Target, 30S ribosomal protein S8 from unclassified Candidatus Micrarchaeota: MADLFADMLNVVKTSERANKRECFVRRSALILLVLKLLQENNYVGDIEIVDESKGGKVKVALLSRINDCSVIKPRMSVKVTAWPEYESLYLPAPTVGLLIVSTPAGVITNRAAREKKIGGRLLAYVY

Starting minibinder, 85 residues: SPAMYRAALRFLRENTGYEEAFLRQLTSLFVDQYDDAMNAGASLRSTENIIEDFLGDLLIIPGGVEEPAIDFRRELKRILRRERQ

This is the structural model for those sequences.
């Protein structure tokens, strides 16, 4: 089975590196959750559902704000006390970028997880 | 599709530890995609792919759904075929 989430991040990364103003990725529940999170954190712009007769695609406006993004494998569980360690492992500086985390309460950022004092499973980094 | 929503939500409740709001969010995102495709006249294959993509997302979001999903996959596809008639 194809990994649509990994493919989406790769399309975003390569489209940003090509200085494109938008890209198209497949529509899925996880992809929309993550794209909305990126939009809320000003990494991407408008998100539009298109091509519904073929199951849907997502048009994503690119803001030239992503230097790198990728899935993190294996998908590790991170305890609340370990956030600084994993942030330094994947992000270039303490205040730069974000980790995308899956928790029982939803898909959120590392900052939100630290604020809520919860751990979670690492899905991806973006900076 | 009330039937698709109930089936997906029940499966998530029974097979994950997710909080209720997140379960409903996931279910709504899937069912909205399914409903949009059905309303737009998508082929059987395209609509079946929506089900497969949802199952793939559940594997990425940890919940231990890999093996029990065979019965769930079959149930969702049965609902799809009934609703296309």

The site centres on a target helix carrying the hydrophobic residues Ala29, Leu30, Leu32 and Leu33. Around it lie the target's Arg27–Ser28, Glu52–Gly55 and Pro104–Ala105 loop segments and a strand bearing Arg121. The binder covers this surface mainly with its second and third helices. Below, target residues are marked as such, and all others belong to the binder.

Nothing here is measured: all structures and binding effects are computational predictions.

## Round 1

Incorporating Gln33 to Asn and Asp53 to Glu is predicted to reduce affinity sharply. In helix 2, Gln33 hydrogen bonds to the backbone of target Arg27 and Gly55. Asn loses these bonds, probably for lack of reach. In helix 3, Glu53 keeps the salt bridge to target Arg26 but leaves target Leu4. The starting design remains the parent sequence.

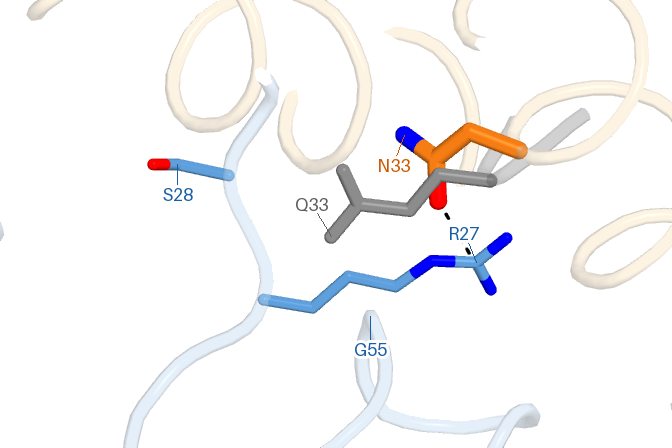
Gln33 to Asn near target Arg27, Ser28 and Gly55, with the old side chain gray, the new one orange and target residues blue. Only one of the repeated predictions is pictured each time, with dashes for its possible hydrogen bonds; the text counts only contacts that most of the models share.

## Round 2

The Ser46 to Asp, Asp53 to Asn mutant is expected to bind more avidly than the parent sequence. Both helix 3 positions keep their packing, 46 on target Lys54 and 53 on target Leu4. The salt bridge to target Arg26 goes, while Phe54 settles onto target Ala29. A negative charge may suit the nearby lysine, and a neutral amide the leucine, but their contributions cannot be separated. Both mutations carry forward.

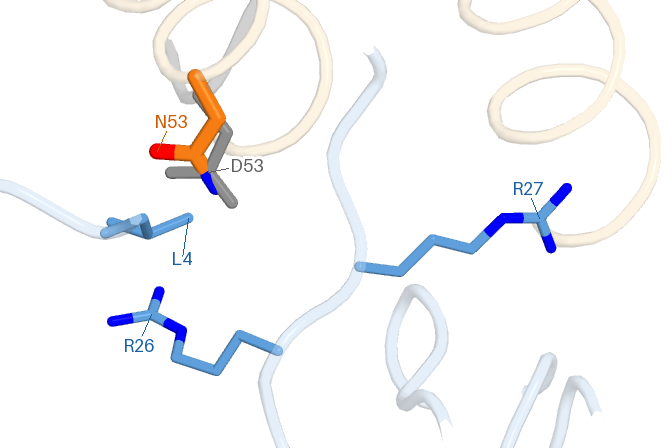
Asp53 to Asn with target Leu4, Arg26 and Arg27.

## Round 3

The Leu26 to Ser variant is modelled as a far worse binder than the parent sequence. Either side chain only grazes target Ala29 and Leu33, yet Phe22, Ala40 and Ala42 all lose contacts. Leucine may support the seating of helix 2 in a way that a small polar residue cannot.

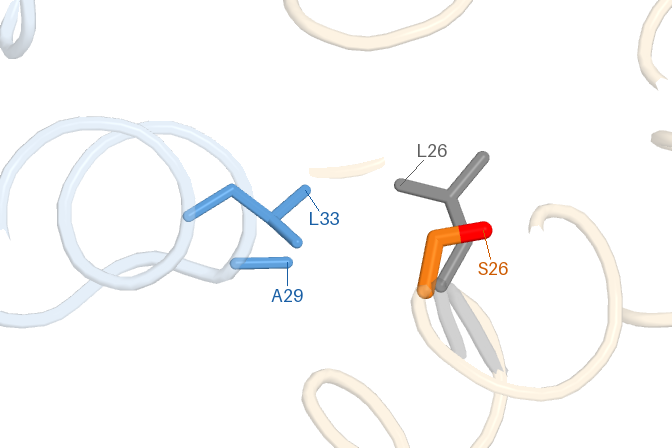
Leu26 to Ser beside target Ala29 and Leu33.

## Round 4

Incorporating Tyr18 to His and Glu19 to Met is predicted to cut affinity heavily. In the parent sequence, loop residue Tyr18 brushes target Pro104, while Glu19 makes a backbone hydrogen bond to that proline and packs on it and target Ala105. Neither replacement holds a steady contact, and Phe22 loses packing too, suggesting that the loop shifts away.

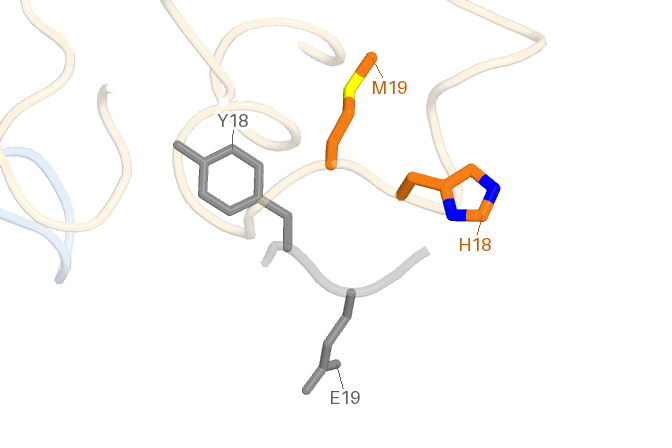
Tyr18 to His and Glu19 to Met, with the old binder overlaid on the new pose and no target residue close enough to draw.

## Round 5

The Gln33 to Glu, Asn53 to Leu mutant should, by prediction, bind much less avidly than the parent sequence. Leu53 still packs on target Leu4, but Glu33 loses the bonds to target Arg27 and Gly55. Glutamate has glutamine's length but cannot donate a hydrogen bond to a backbone carbonyl. With round 1, this suggests that both reach and amide matter, although neither round isolates position 33.

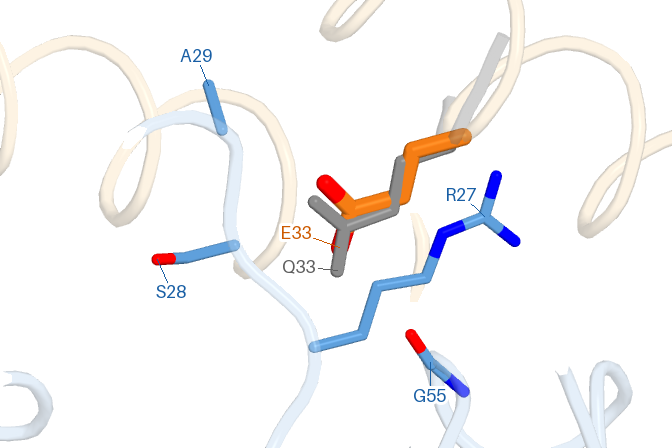
Gln33 to Glu with target Arg27, Ser28, Ala29 and Gly55.

## Round 6

The Ala40 to Ile variant is computed to be a worse binder than the parent sequence. Ala40, in helix 2, nestles against target Glu52 and Ser53. Isoleucine hardly meets them, and Asp36 and Ala42 also lose packing on that loop. The branched side chain seems too bulky for this close approach.

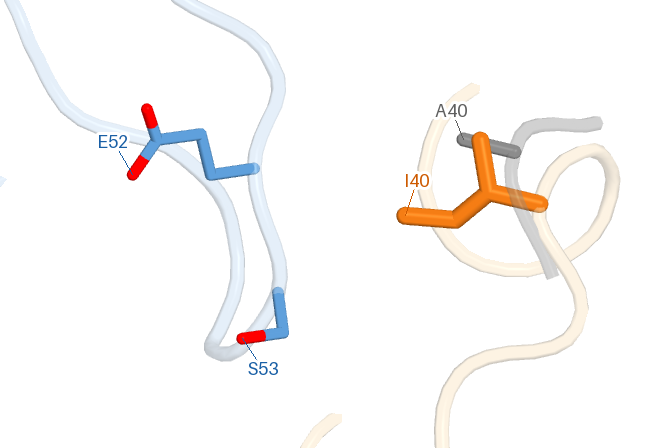
Ala40 to Ile beside target Glu52 and Ser53.

## Round 7

Incorporating Asp57 to Trp is expected to lower affinity greatly. Asp57, in helix 3, hydrogen bonds to target Ser28 and the backbone of target Ala29 and Leu30. It appears to cap the start of the target helix, where free backbone NH groups favor a carboxylate. Tryptophan packs there but makes none of these bonds, and Phe54 and Ile61 lose packing.

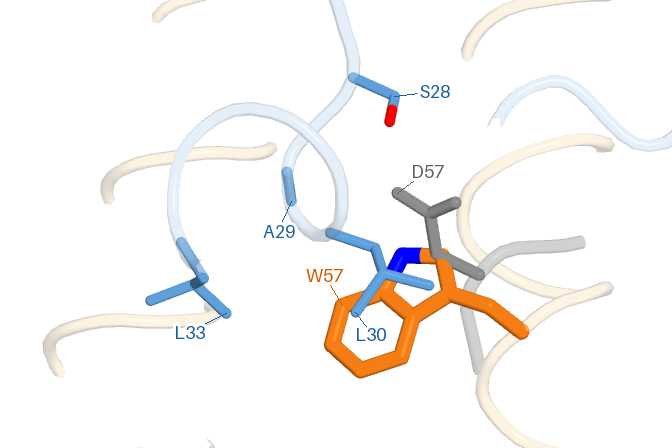
Asp57 to Trp with target Ser28, Ala29, Leu30 and Leu33.

## Round 8

The Asp36 to Gly, Glu52 to Lys mutant is predicted to bind about as well as the parent sequence. Glycine gives up a helix 2 salt bridge to target Arg27 but also removes a like charge beside target Glu52, and these effects may cancel. The binder's own position 52 goes from skimming target Met1 to no steady contact. Neither mutation is kept.

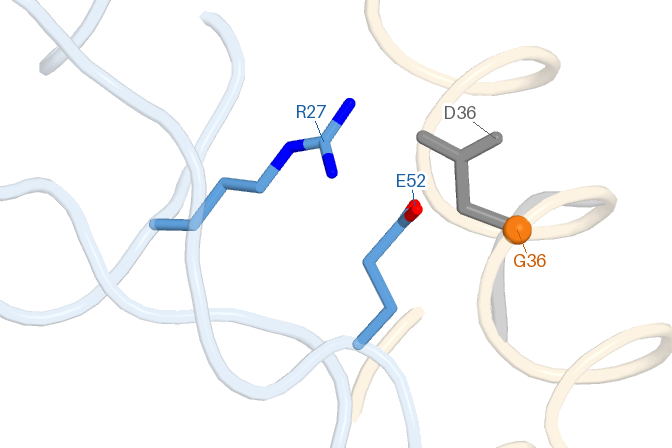
Asp36 to Gly near target Arg27 and Glu52.

## Round 9

The Asp57 to Ser variant is a worse predicted binder than the parent sequence. Serine still touches target Leu30, but the hydrogen bonds to target Ser28 and the helix backbone disappear. The penalty is smaller than with tryptophan, perhaps because serine adds no bulk.

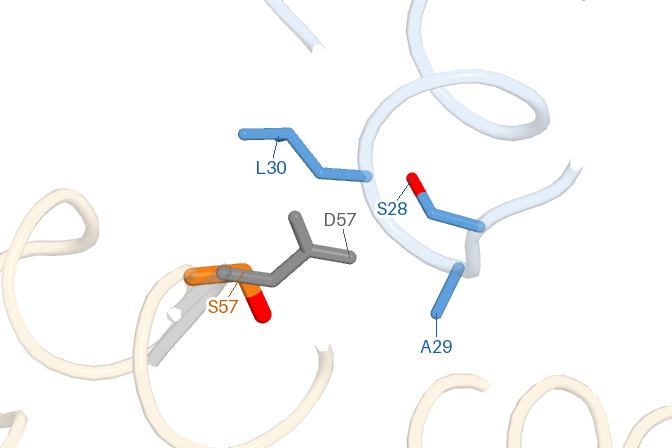
Asp57 to Ser with target Ser28, Ala29 and Leu30.

## Round 10

Incorporating Phe30 to Asn is predicted to weaken binding severely. Phe30, in helix 2, only just reaches target Ala29, and asparagine makes no steady contact. So small a change at the interface does not explain the result; the ring may instead support the binder's own core.

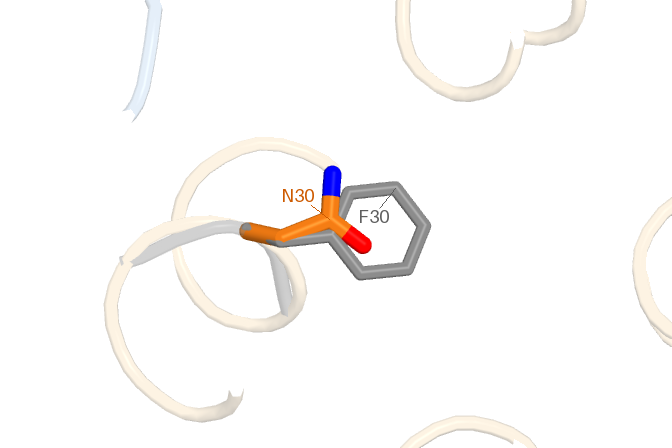
Phe30 to Asn, with no target residue near enough to draw.

## Round 11

The Lys77 to Tyr mutant is expected to bind more avidly than the parent sequence. Position 77, in helix 4, has no steady target contact before or after. However, Ile61 gains a backbone hydrogen bond to target Arg121. Any benefit is presumably indirect, perhaps through the positioning of the end of helix 3. Tyr77 joins Asp46 and Asn53 in the parent sequence.

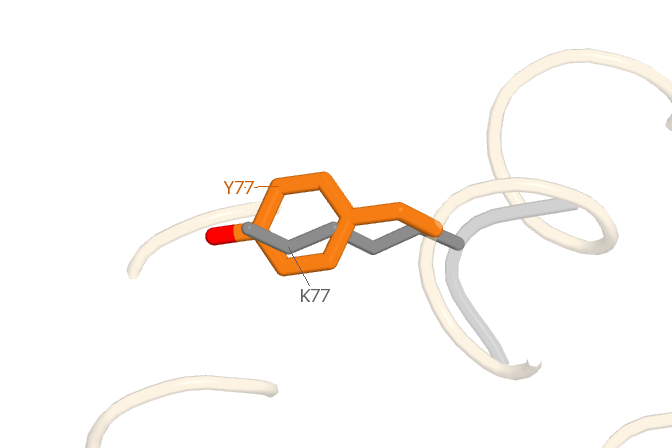
Lys77 to Tyr, with no target residue within drawing range.

## Round 12

The Gln25 to Lys, Asp57 to Glu variant is modelled as a worse binder than the parent sequence. In helix 2, Lys25 loses most of glutamine's packing on target Leu33. Glu57 keeps the bonds to target Ser28 and Leu30 but misses target Ala29, so the longer acid may cap less well. New contacts from Leu59 and Pro62 come with losses at Tyr18 and Glu19.

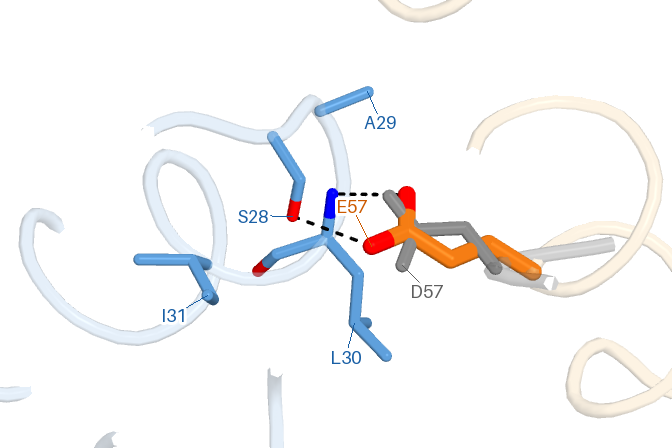
Asp57 to Glu with target Ser28, Ala29, Leu30 and Ile31.

## Round 13

Incorporating Phe54 to Met is computed to reduce affinity steeply. The helix 3 ring packs on target Ala29, which methionine scarcely touches, and Ile61 loses its bond to target Arg121. A rigid aromatic may cover the small alanine and brace the helix better than a flexible chain does.

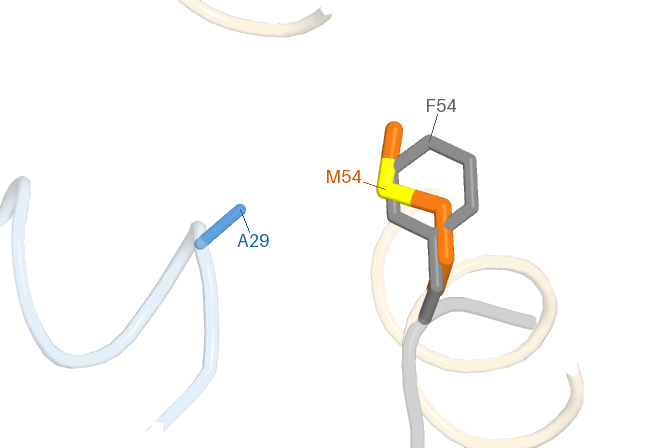
Phe54 to Met beside target Ala29.

## Round 14

The Leu26 to Phe mutant should bind less avidly than the parent sequence, according to the prediction. The ring packs more fully on target Ala29 and Leu33, but Phe54 leaves target Ala29, Phe22 leaves target Ala105, and Ile60 loses a backbone bond to target Arg121. The extra bulk apparently displaces its neighbours.

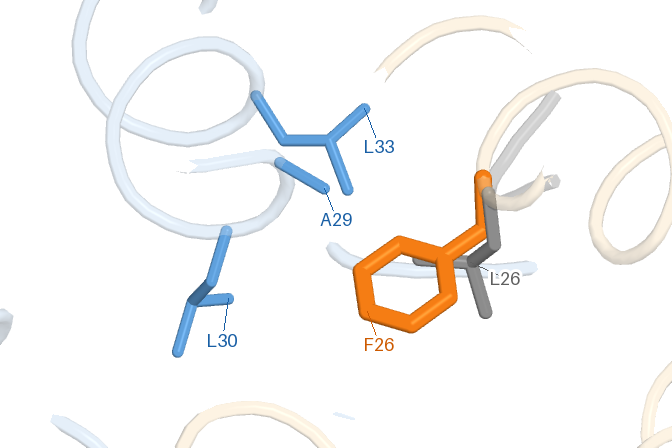
Leu26 to Phe with target Ala29, Leu30 and Leu33.

## Round 15

The Leu29 to Val, Asp36 to Trp variant is predicted to be a far worse binder than the parent sequence. Leu29, in helix 2, spans target Ala29, Leu32 and Leu33, whereas the shorter valine reaches only the alanine. Trp36 trades the salt bridge for packing on target Asp51, and Ala40 and Ala42 come off the target loop. Either mutation could be responsible.

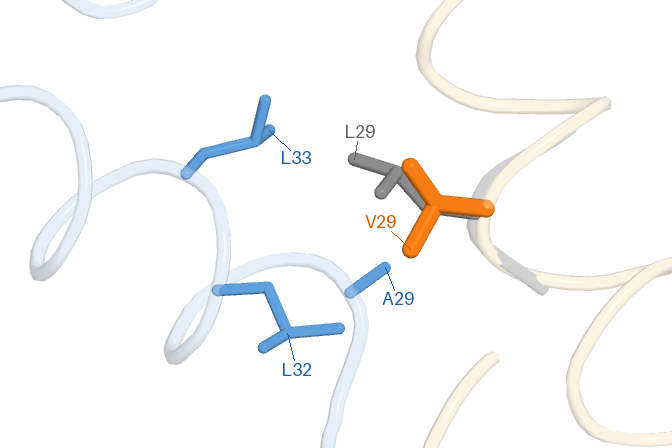
Leu29 to Val with target Ala29, Leu32 and Leu33.

## Round 16

Incorporating Asp46 to Arg and Asp57 to Gln is expected to reduce affinity drastically. The complex cannot be placed reliably, so the new contacts are unknown. Plausibly, arginine is repelled by target Lys54, and glutamine lacks the charge and short reach that suit the helix cap.

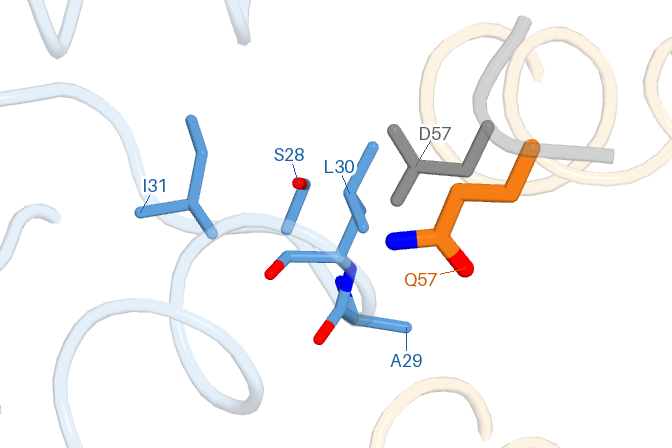
Asp57 to Gln, overlaid on the earlier design's pose, with target Ser28, Ala29, Leu30 and Ile31.

## Round 17

The Tyr18 to Phe, Gln25 to Arg mutant is predicted to bind less avidly than the parent sequence. Tyr18 now rests on target Thr103 and Pro104, and without the hydroxyl only the proline contact remains. Arg25 keeps its packing on target Leu33, while Ile61 loses its bond to target Arg121. The hydroxyl may help seat the loop, but the added positive charge could also matter.

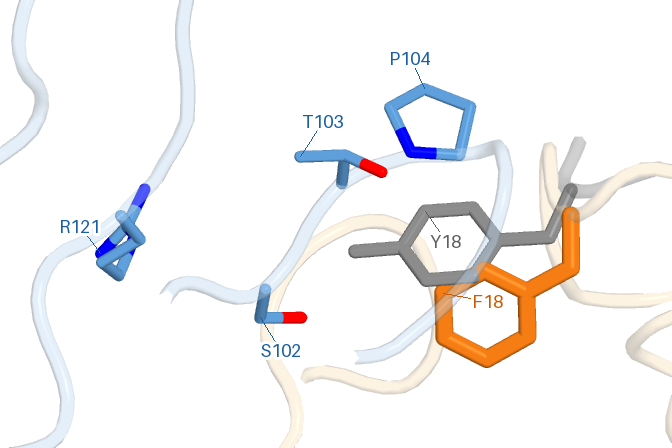
Tyr18 to Phe with target Ser102, Thr103, Pro104 and Arg121.

## Round 18

The Leu29 to Phe variant is modelled as a much worse binder than the parent sequence. Phenylalanine keeps leucine's contacts and adds target Lys36, but Ile60 and Ile61 lose their backbone bonds to the target strands. As in round 14, a larger side chain seems to gain local packing at the expense of overall fit.

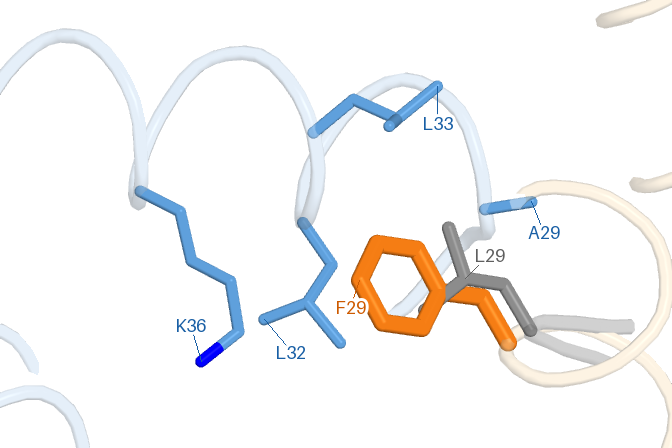
Leu29 to Phe with target Ala29, Leu32, Leu33 and Lys36.

## Round 19

Incorporating Ile60 to Asp and Ile61 to Arg is predicted to lower affinity sharply. These isoleucines end helix 3, packing on target Leu30 and making backbone bonds to target Arg121 and, from Ile61, target Ser102. Asp60 forms a salt bridge with target Arg121, but Arg61 holds no steady contact. The ion pair seems a poor exchange for the lost bonds and hydrophobic cover.

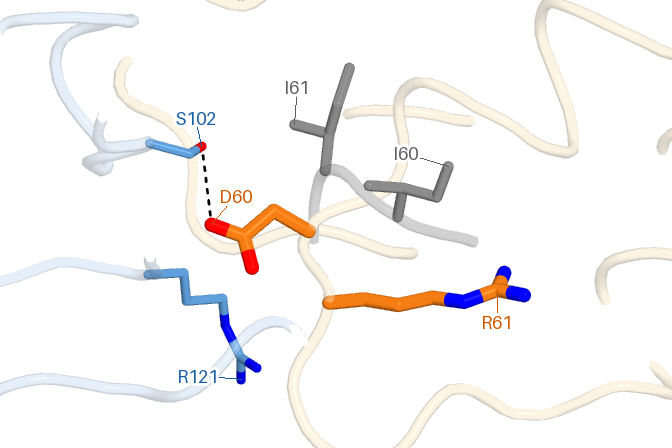
Ile60 to Asp and Ile61 to Arg near target Ser102 and Arg121, with the old binder overlaid on the new pose.

## The resulting design

The best design comes from round 11 and carries Ser46 to Asp, Asp53 to Asn and Lys77 to Tyr. It is predicted to bind far better than the start, with a confidently modelled interface.

Final sequence: SPAMYRAALRFLRENTGYEEAFLRQLTSLFVDQYDDAMNAGASLRDTENIIENFLGDLLIIPGGVEEPAIDFRRELYRILRRERQ

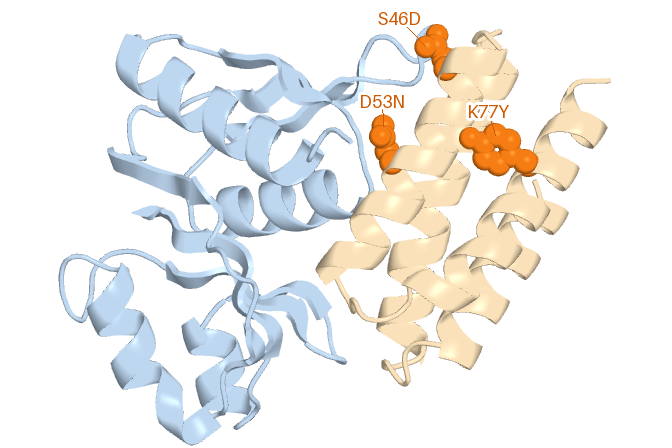
The final complex, with the target pale blue, the binder pale orange and side chains that differ from the start as orange spheres.

The predictions favor closely fitted hydrophobic cover over the target helix, from Phe22, Leu29, Phe54, Ile60 and Ile61, with Leu26 and Phe30 in support. They favor precise polar partners for exposed target backbone: aspartate at 57 for the start of that helix and, less certainly, glutamine at 33 for target Arg27 and Gly55. At the edges, they favor keeping Tyr18 and Glu19 by target Pro104, a small residue at 40, Asp46 paired with Asn53, and tyrosine at 77, away from the interface.

The changes to avoid are added bulk at 26, 29 or 40, polar residues at 26 or 30, a flexible chain at 54, charges at both 60 and 61, and replacing Asp57. In these models, salt bridges appear more dispensable than snug packing and backbone hydrogen bonds.